Engineer: A tyrosine stands out on the strand near the N terminus of our target, a toxin, and the candidate binder is a nanobody.

The target sequence is: MSEKFYILSEAADQDLEDIFNFTLDKFGFDQAERYLLEIDLVFQNLIVHLELGKRRNEIKENLYSFTKDNHVIFYRVLDNHIRIVRILHGSRDIPNYF

The starting nanobody is: QVQLVESGGALVQPGGSLRLSCAASGFTSSIKDVRWYRQAPGKEREWVAAISLKIGFATYEDSVKGRFTISRDDARNTVYLQMNSLKPEDTAVYYCAAATQSSNLIGPFEILDDHWGQGTQVTVSS

In silico complex, binder last:
Amino acid sequence: MSEKFYILSEAADQDLEDIFNFTLDKFGFDQAERYLLEIDLVFQNLIVHLELGKRRNEIKENLYSFTKDNHVIFYRVLDNHIRIVRILHGSRDIPNYF
Amino acid sequence: QVQLVESGGALVQPGGSLRLSCAASGFTSSIKDVRWYRQAPGKEREWVAAISLKIGFATYEDSVKGRFTISRDDARNTVYLQMNSLKPEDTAVYYCAAATQSSNLIGPFEILDDHWGQGTQVTVSS
Repeated sequence: MSEKFYILSEAADQDLEDIFNFTLDKFGFDQAERYLLEIDLVFQNLIVHLELGKRRNEIKENLYSFTKDNHVIFYRVLDNHIRIVRILHGSRDIPNYF
Repeated sequence: QVQLVESGGALVQPGGSLRLSCAASGFTSSIKDVRWYRQAPGKEREWVAAISLKIGFATYEDSVKGRFTISRDDARNTVYLQMNSLKPEDTAVYYCAAATQSSNLIGPFEILDDHWGQGTQVTVSS
């Protein structure tokens, strides 16, 4: 039983659904499933290494980012978990989403 | 005020099949994830499978992959665990649990499961 975990914000939950549906439409179910599992593994690694990502205080205080392929994961670090704030495609204008 | 009730546990022969049901009532629209756990006598409770209700994506513990399938019936607010090719080591009390915040899609994040059923006994005996 692990005491460390992550939580998806409502916006990040929607981001993840959008990523899954886009990948499903473009590349099929096997690729969409694989990419989602890879993203989940990234979240689990970030839990273990709570400050692995880049500090993004220029955007918001206590905000970190980590890049996975074509997506940037934004998260906050809390006492015993991380909160995934957004998962944005790397081509997007980051300030417009915060 | 979400309530979960498991059903479908039974005594079966090795190689047999069972389908467990997890019926939800109350504020069911708040449920984000549903997880199945099991606990054999004298052992710690272990994660078996999970499904994200938003995406419909399901994950499984390695020992049950290919044998167990999680599914859902949104009209009945029910999640199922189809268990095929049952083995004596699958003998346990099976629990469903629900989280109202999305969390780890793969793992045993039972700390986030806000609501639990009472459990249903599955016995696989030769």

Analyst: Every structure and every change in binding here is computed rather than measured. Numbering runs sequentially along each chain, without an antibody scheme. Mutations are always in the binder, and each variant is compared with the parent sequence, the best design so far.

Engineer: Is the S102->E/S103->A variant going to bind the target worse?

Analyst: Yes, it is predicted to bind worse. These CDR3 mutations replace two small hydroxyl side chains with an acid and a methyl group. Neither the start nor the variant has a reliable placement on the target, so contacts cannot explain the result.

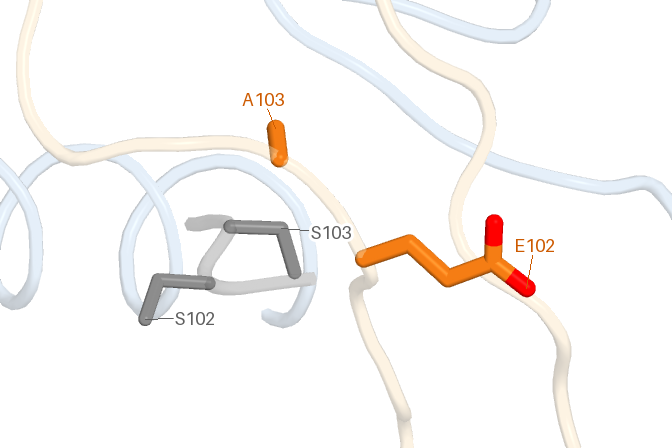
S102->E/S103->A is shown with the parent laid onto the variant's pose, old side chains gray and new ones orange, while target residues, otherwise blue, are too distant to draw. The close-ups each come from a single predicted structure, whose polar contacts are dashed; the text goes by what most predictions agree on, which may be fewer bonds.

Engineer: Does I55->D/F57->V/Q101->R tend to improve or spoil binding?

Analyst: It tends to spoil predicted binding. CDR2 loses hydrophobic bulk and gains an acid, while CDR3 gains a positive charge. The lost nonpolar surface may matter, but without a dependable pose that is a guess.

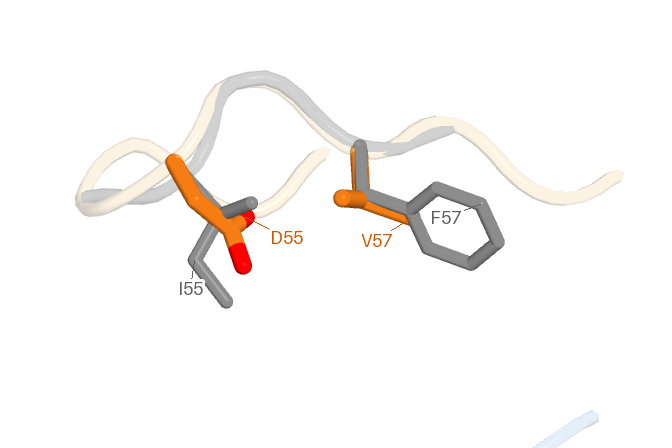
F57->V and I55->D appear with the parent laid onto the variant's pose and no target residue near enough to draw.

Engineer: Imagine the parent sequence with only T59->Y/S103->I/L105->Y. How does its affinity compare?

Analyst: Its expected affinity is lower. All three side chains grow, one in CDR2 and two in CDR3, yet the binder still has no well-defined position.

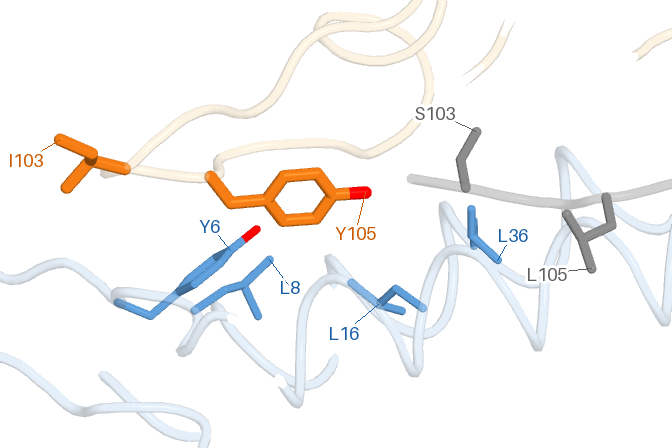
L105->Y and S103->I appear near target Y6, L8, L16 and L36, with the parent laid onto the variant's pose.

Engineer: Assess whether S102->I/L105->K is likely to gain or lose affinity.

Analyst: It is predicted to lose affinity. One CDR3 position turns from polar to hydrophobic, and another from hydrophobic to charged. The placement is too uncertain to blame either.

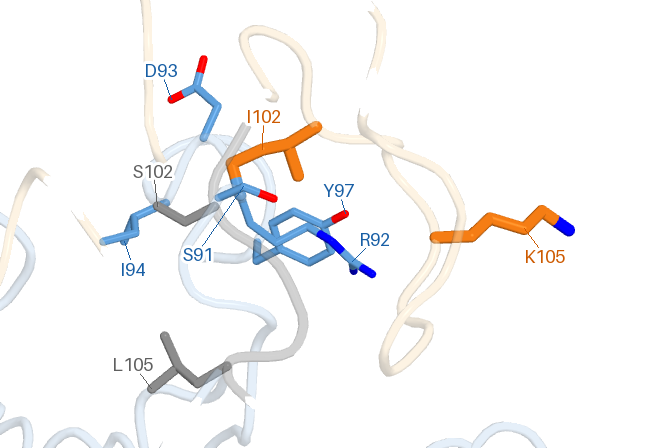
S102->I/L105->K appears near target R92, D93, I94 and Y97, with the parent laid onto the variant's pose.

Engineer: Is S102->M/N104->E/L105->T going to bind worse?

Analyst: Yes, modelled binding is worse. CDR3 takes on a flexible methionine and an acid, and trades leucine for the smaller, polar threonine. There are no trustworthy contacts to interpret.

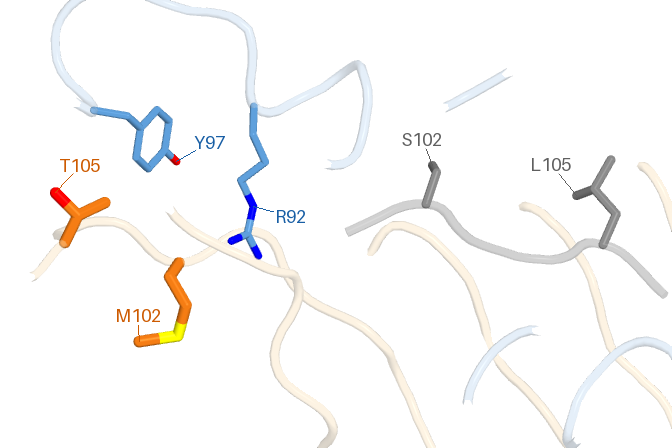
L105->T and S102->M appear near target R92 and Y97, with the parent laid onto the variant's pose.

Engineer: Tell me whether I55->V/S102->T/S103->P improves or spoils binding.

Analyst: It spoils computed binding. Valine shortens a CDR2 side chain, while threonine adds branching to CDR3 and proline removes a backbone hydrogen-bond donor there. With the pose unsettled, the cause stays open.

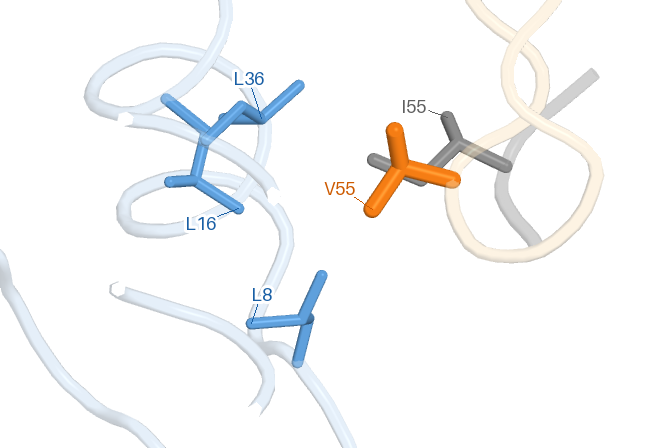
I55->V appears near target L8, L16 and L36, with the parent laid onto the variant's pose.

Engineer: Suppose the only difference is N104->I/L105->N/F109->G. How does affinity compare?

Analyst: Predicted affinity is roughly unchanged. Two CDR3 neighbours swap polar and hydrophobic character, and an aromatic ring disappears, without producing a reliable pose. The start remains the parent sequence.

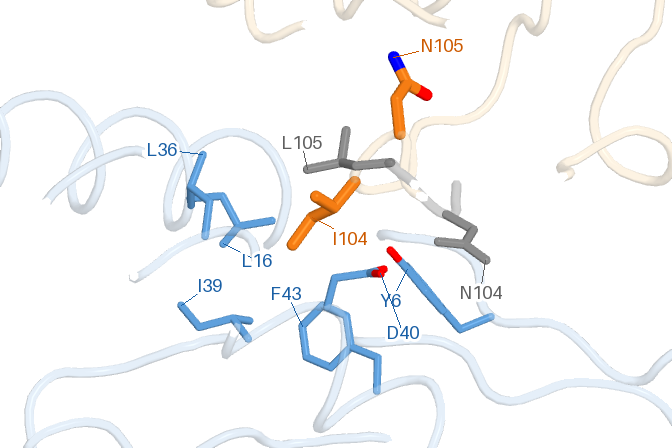
N104->I and L105->N appear near target Y6, L16, L36 and D40, with the parent laid onto the variant's pose.

Engineer: Is N104->S/F109->P likely to gain or lose affinity?

Analyst: It is predicted to gain a great deal, and it becomes the parent sequence. The binder now has a definite pose, with CDR3 against the target's strand. Binder S104 rests against target Y6 and hydrogen-bonds to it through the backbone, while binder P109 packs against target F5.

Proline may restrain the loop while offering a nonpolar ring to the phenylalanine. The mutations arrive together, though, so neither earns the credit alone.

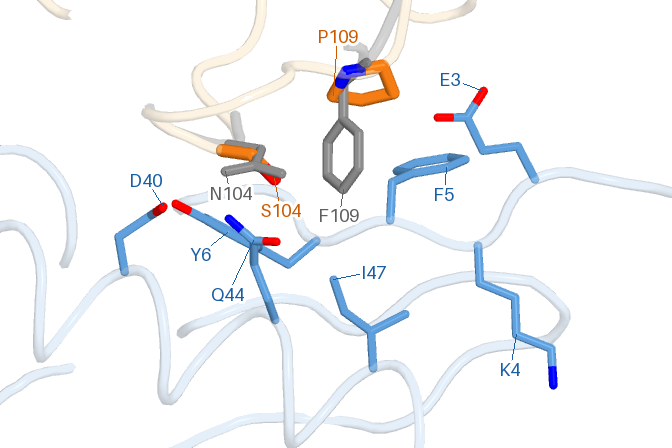
N104->S/F109->P is shown with target E3, F5, Y6, D40 and Q44.

Engineer: Is F57->D/P109->V going to bind worse?

Analyst: Yes, far worse in the prediction, and the defined pose is lost. In the parent, F57 of CDR2 lies against target F20, F29, E33, L36 and L37. Aspartate probably suits this patch badly, since it puts a negative charge among hydrophobic side chains and beside a glutamate. Valine also removes the proline that meets target F5, so the damage may be shared.

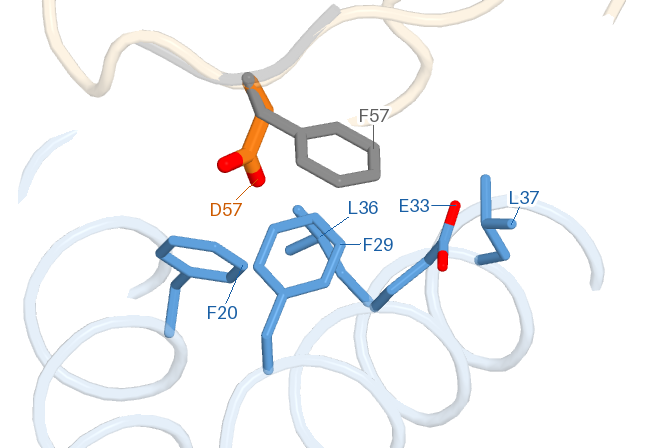
F57->D is shown with target F20, F29, E33, L36 and L37, the variant laid onto the parent's pose.

Engineer: Does S103->N/L112->V tend to improve or spoil binding?

Analyst: It spoils predicted binding severely. Binder S103 hydrogen-bonds with target Y6, involving the backbone of each, whereas asparagine only grazes target Y6, I7 and L8. Further along CDR3, L112 covers target F5 and I7, but the shorter valine reaches only F5.

Binder L105 also loses its contacts with target L36 and D40. That suggests a disturbance at the strand can loosen the loop's hold on the helix too.

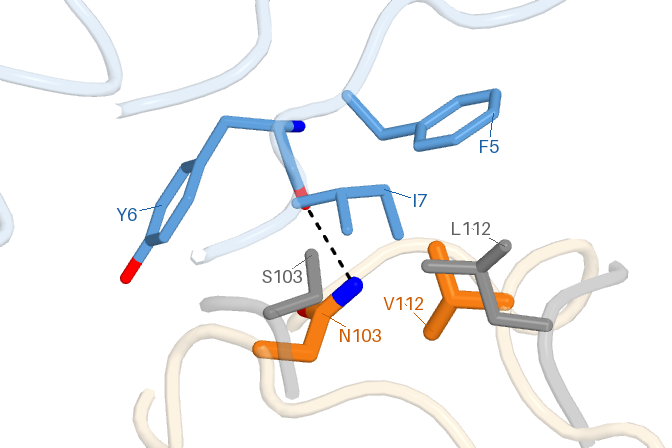
S103->N/L112->V is shown with target F5, Y6 and I7.

Engineer: Imagine a version differing only by S104->N/I111->K. How does its affinity compare?

Analyst: Its expected affinity is higher, and both CDR3 mutations carry forward. Where serine contacts only target Y6, binder N104 lies against F5, Y6 and Q44, hydrogen-bonding to the Y6 backbone and to Q44. Binder K111 packs against target F5 as isoleucine does, plausibly through its nonpolar stem.

Backbone hydrogen bonds also appear from binder L105 to target Y6 and from binder I106 to target D40. The amide's longer reach may explain the gain, although lysine could contribute.

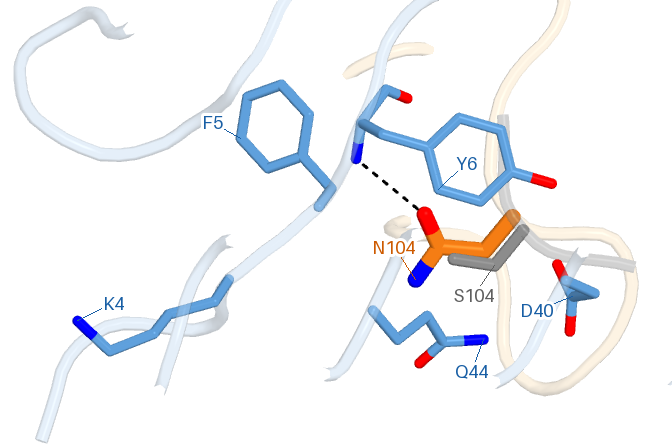
S104->N is shown with target K4, F5, Y6, D40 and Q44.

Engineer: Assess whether S103->I/P109->F gains or loses affinity.

Analyst: The computed loss is large. Isoleucine gives up the serine's hydrogen bonds to target Y6 and merely brushes the strand, while phenylalanine meets target E3 and F5 just as proline does.

Binder N104 loses target Q44, and binder F57 loses target F20. A new hydrogen bond from binder S102 to target D13, and packing of binder I106 against target D40, apparently do not compensate.

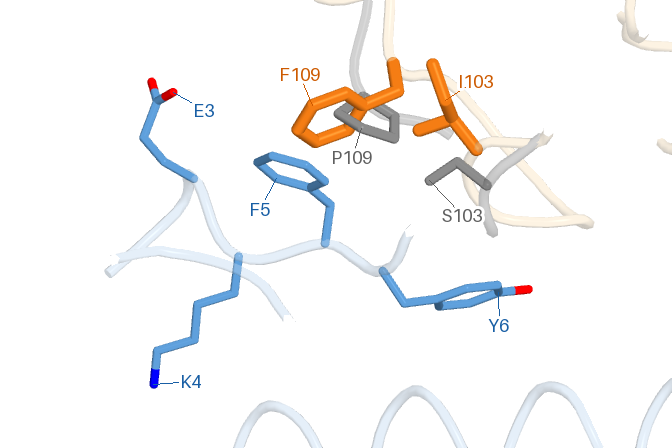
S103->I/P109->F is shown with target E3, K4, F5 and Y6.

Engineer: Is S103->I/D113->M going to bind worse?

Analyst: Yes, it is predicted to bind far worse. Binder position 103 again loses its hydrogen bonds to target Y6, binder N104 leaves target Q44, and binder S102 gains target D13. The salt bridge between K32 in CDR1 and target E10 also goes. At binder position 113 in CDR3, neither aspartate nor methionine touches the target consistently.

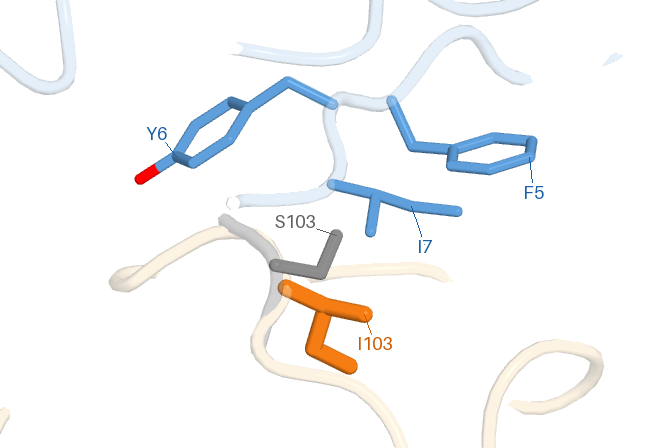
S103->I is shown with target F5, Y6 and I7.

Engineer: Tell me whether S103->I/P108->G/P109->F improves or spoils binding.

Analyst: It greatly spoils modelled binding. Binder position 108 only skims target E3 as either proline or glycine, and F109 keeps the packing against target E3 and F5. Binder I103 lacks the hydrogen bonds to target Y6, and binder N104 and L105 lose target Q44 and L36 respectively.

Binder S102 and I106 again pick up target D13 and D40. Whatever flexibility glycine adds to CDR3, it does not rescue S103->I/P109->F.

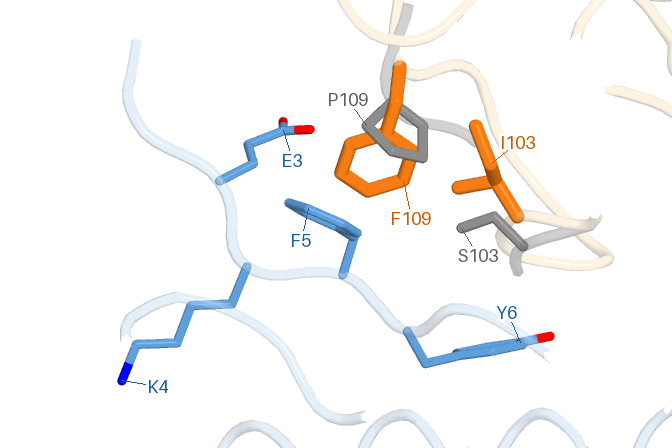
S103->I and P109->F are shown with target E3, K4, F5 and Y6.

Engineer: Imagine the parent sequence with S103->I/P109->F/D113->M. How does affinity compare?

Analyst: Predicted affinity is higher, and this becomes the parent sequence. Binder I103 trades the hydrogen bonds to target Y6 for a light touch on Y6 and I7. Binder F109 keeps target E3 and F5, and M113 has no lasting contact. Binder S102 gains its hydrogen bond to target D13, while binder N104 loses target Q44 and binder I106 loses its backbone bond to target D40.

These contacts resemble those of the losing variants and do not explain the gain. Adding D113->M reverses the outcome of S103->I/P109->F, and adding P109->F reverses that of S103->I/D113->M. Alongside I103, then, F109 and M113 seem to depend on each other, perhaps through loop shape.

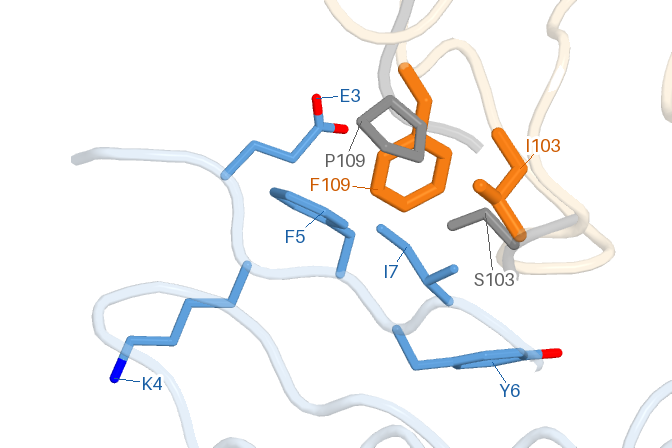
S103->I and P109->F are shown with target E3, K4, F5, Y6 and I7.

Engineer: Is L105->G/L112->I likely to gain or lose affinity?

Analyst: It is expected to lose heavily. Binder L105 packs against target L36 and D40 and makes a backbone hydrogen bond to D40. Glycine offers only a backbone bond to target Y6. Binder I112 keeps the leucine's contact with target F5, so the missing side chain at 105 is the likelier cause, though it is not isolated.

Binder S102, I103 and N104 find new packing against target D13, Y6 and L16 respectively. However, N104 loses target F5 and its bond to the Y6 backbone, and binder F57 loses target F20.

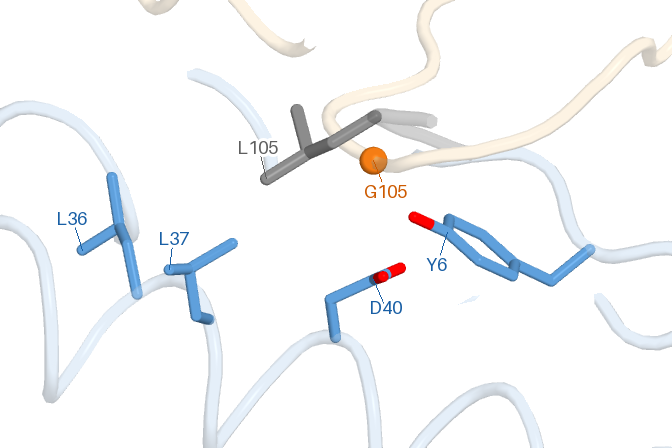
L105->G is shown with target Y6, L36, L37 and D40.

Engineer: Which design comes out best overall?

Analyst: The S103->I/P109->F/D113->M variant does, with this sequence: QVQLVESGGALVQPGGSLRLSCAASGFTSSIKDVRWYRQAPGKEREWVAAISLKIGFATYEDSVKGRFTISRDDARNTVYLQMNSLKPEDTAVYYCAAATQSINLIGPFEKLMDHWGQGTQVTVSS

Its predicted binding is far better than the start's, and its interface is modelled with confidence. Positions 104 and 109 are back at their starting residues, so the net change is S103->I/I111->K/D113->M.

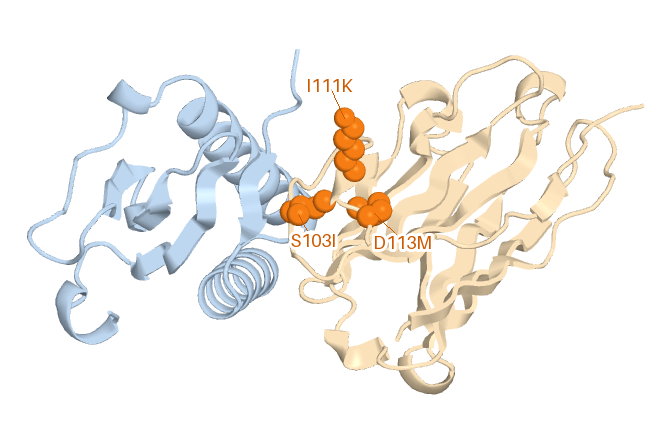
The whole final complex is shown with the target pale blue, the binder pale orange and side chains that differ from the start as orange spheres.

Engineer: What does this target want from a binder?

Analyst: Along the target's strand, the predictions favor backbone hydrogen bonds with nonpolar cover. The binder's small, polar S102 pairs with the backbone of target L8 and also bonds to D13, while binder N104 bonds to the backbone of target Y6. Binder F109 and L112 cover target F5, and binder Q101 lies against target I7.

On the helices, they favor hydrophobic side chains at binder I55, F57 and L105, which together cover target L16, F20, L36 and L37. Positive charges complement the nearby acids, with binder K32 pairing with target E10 and binder K54 with target E17, although no variant tests those lysines.

They disfavor variants with an acid at binder position 57, glycine at 105, or asparagine at 103 together with valine at 112, each seen only in combined mutations. Replacing S103 with isoleucine comes out ahead only with F109 and M113 both present, so these CDR3 positions are best judged together.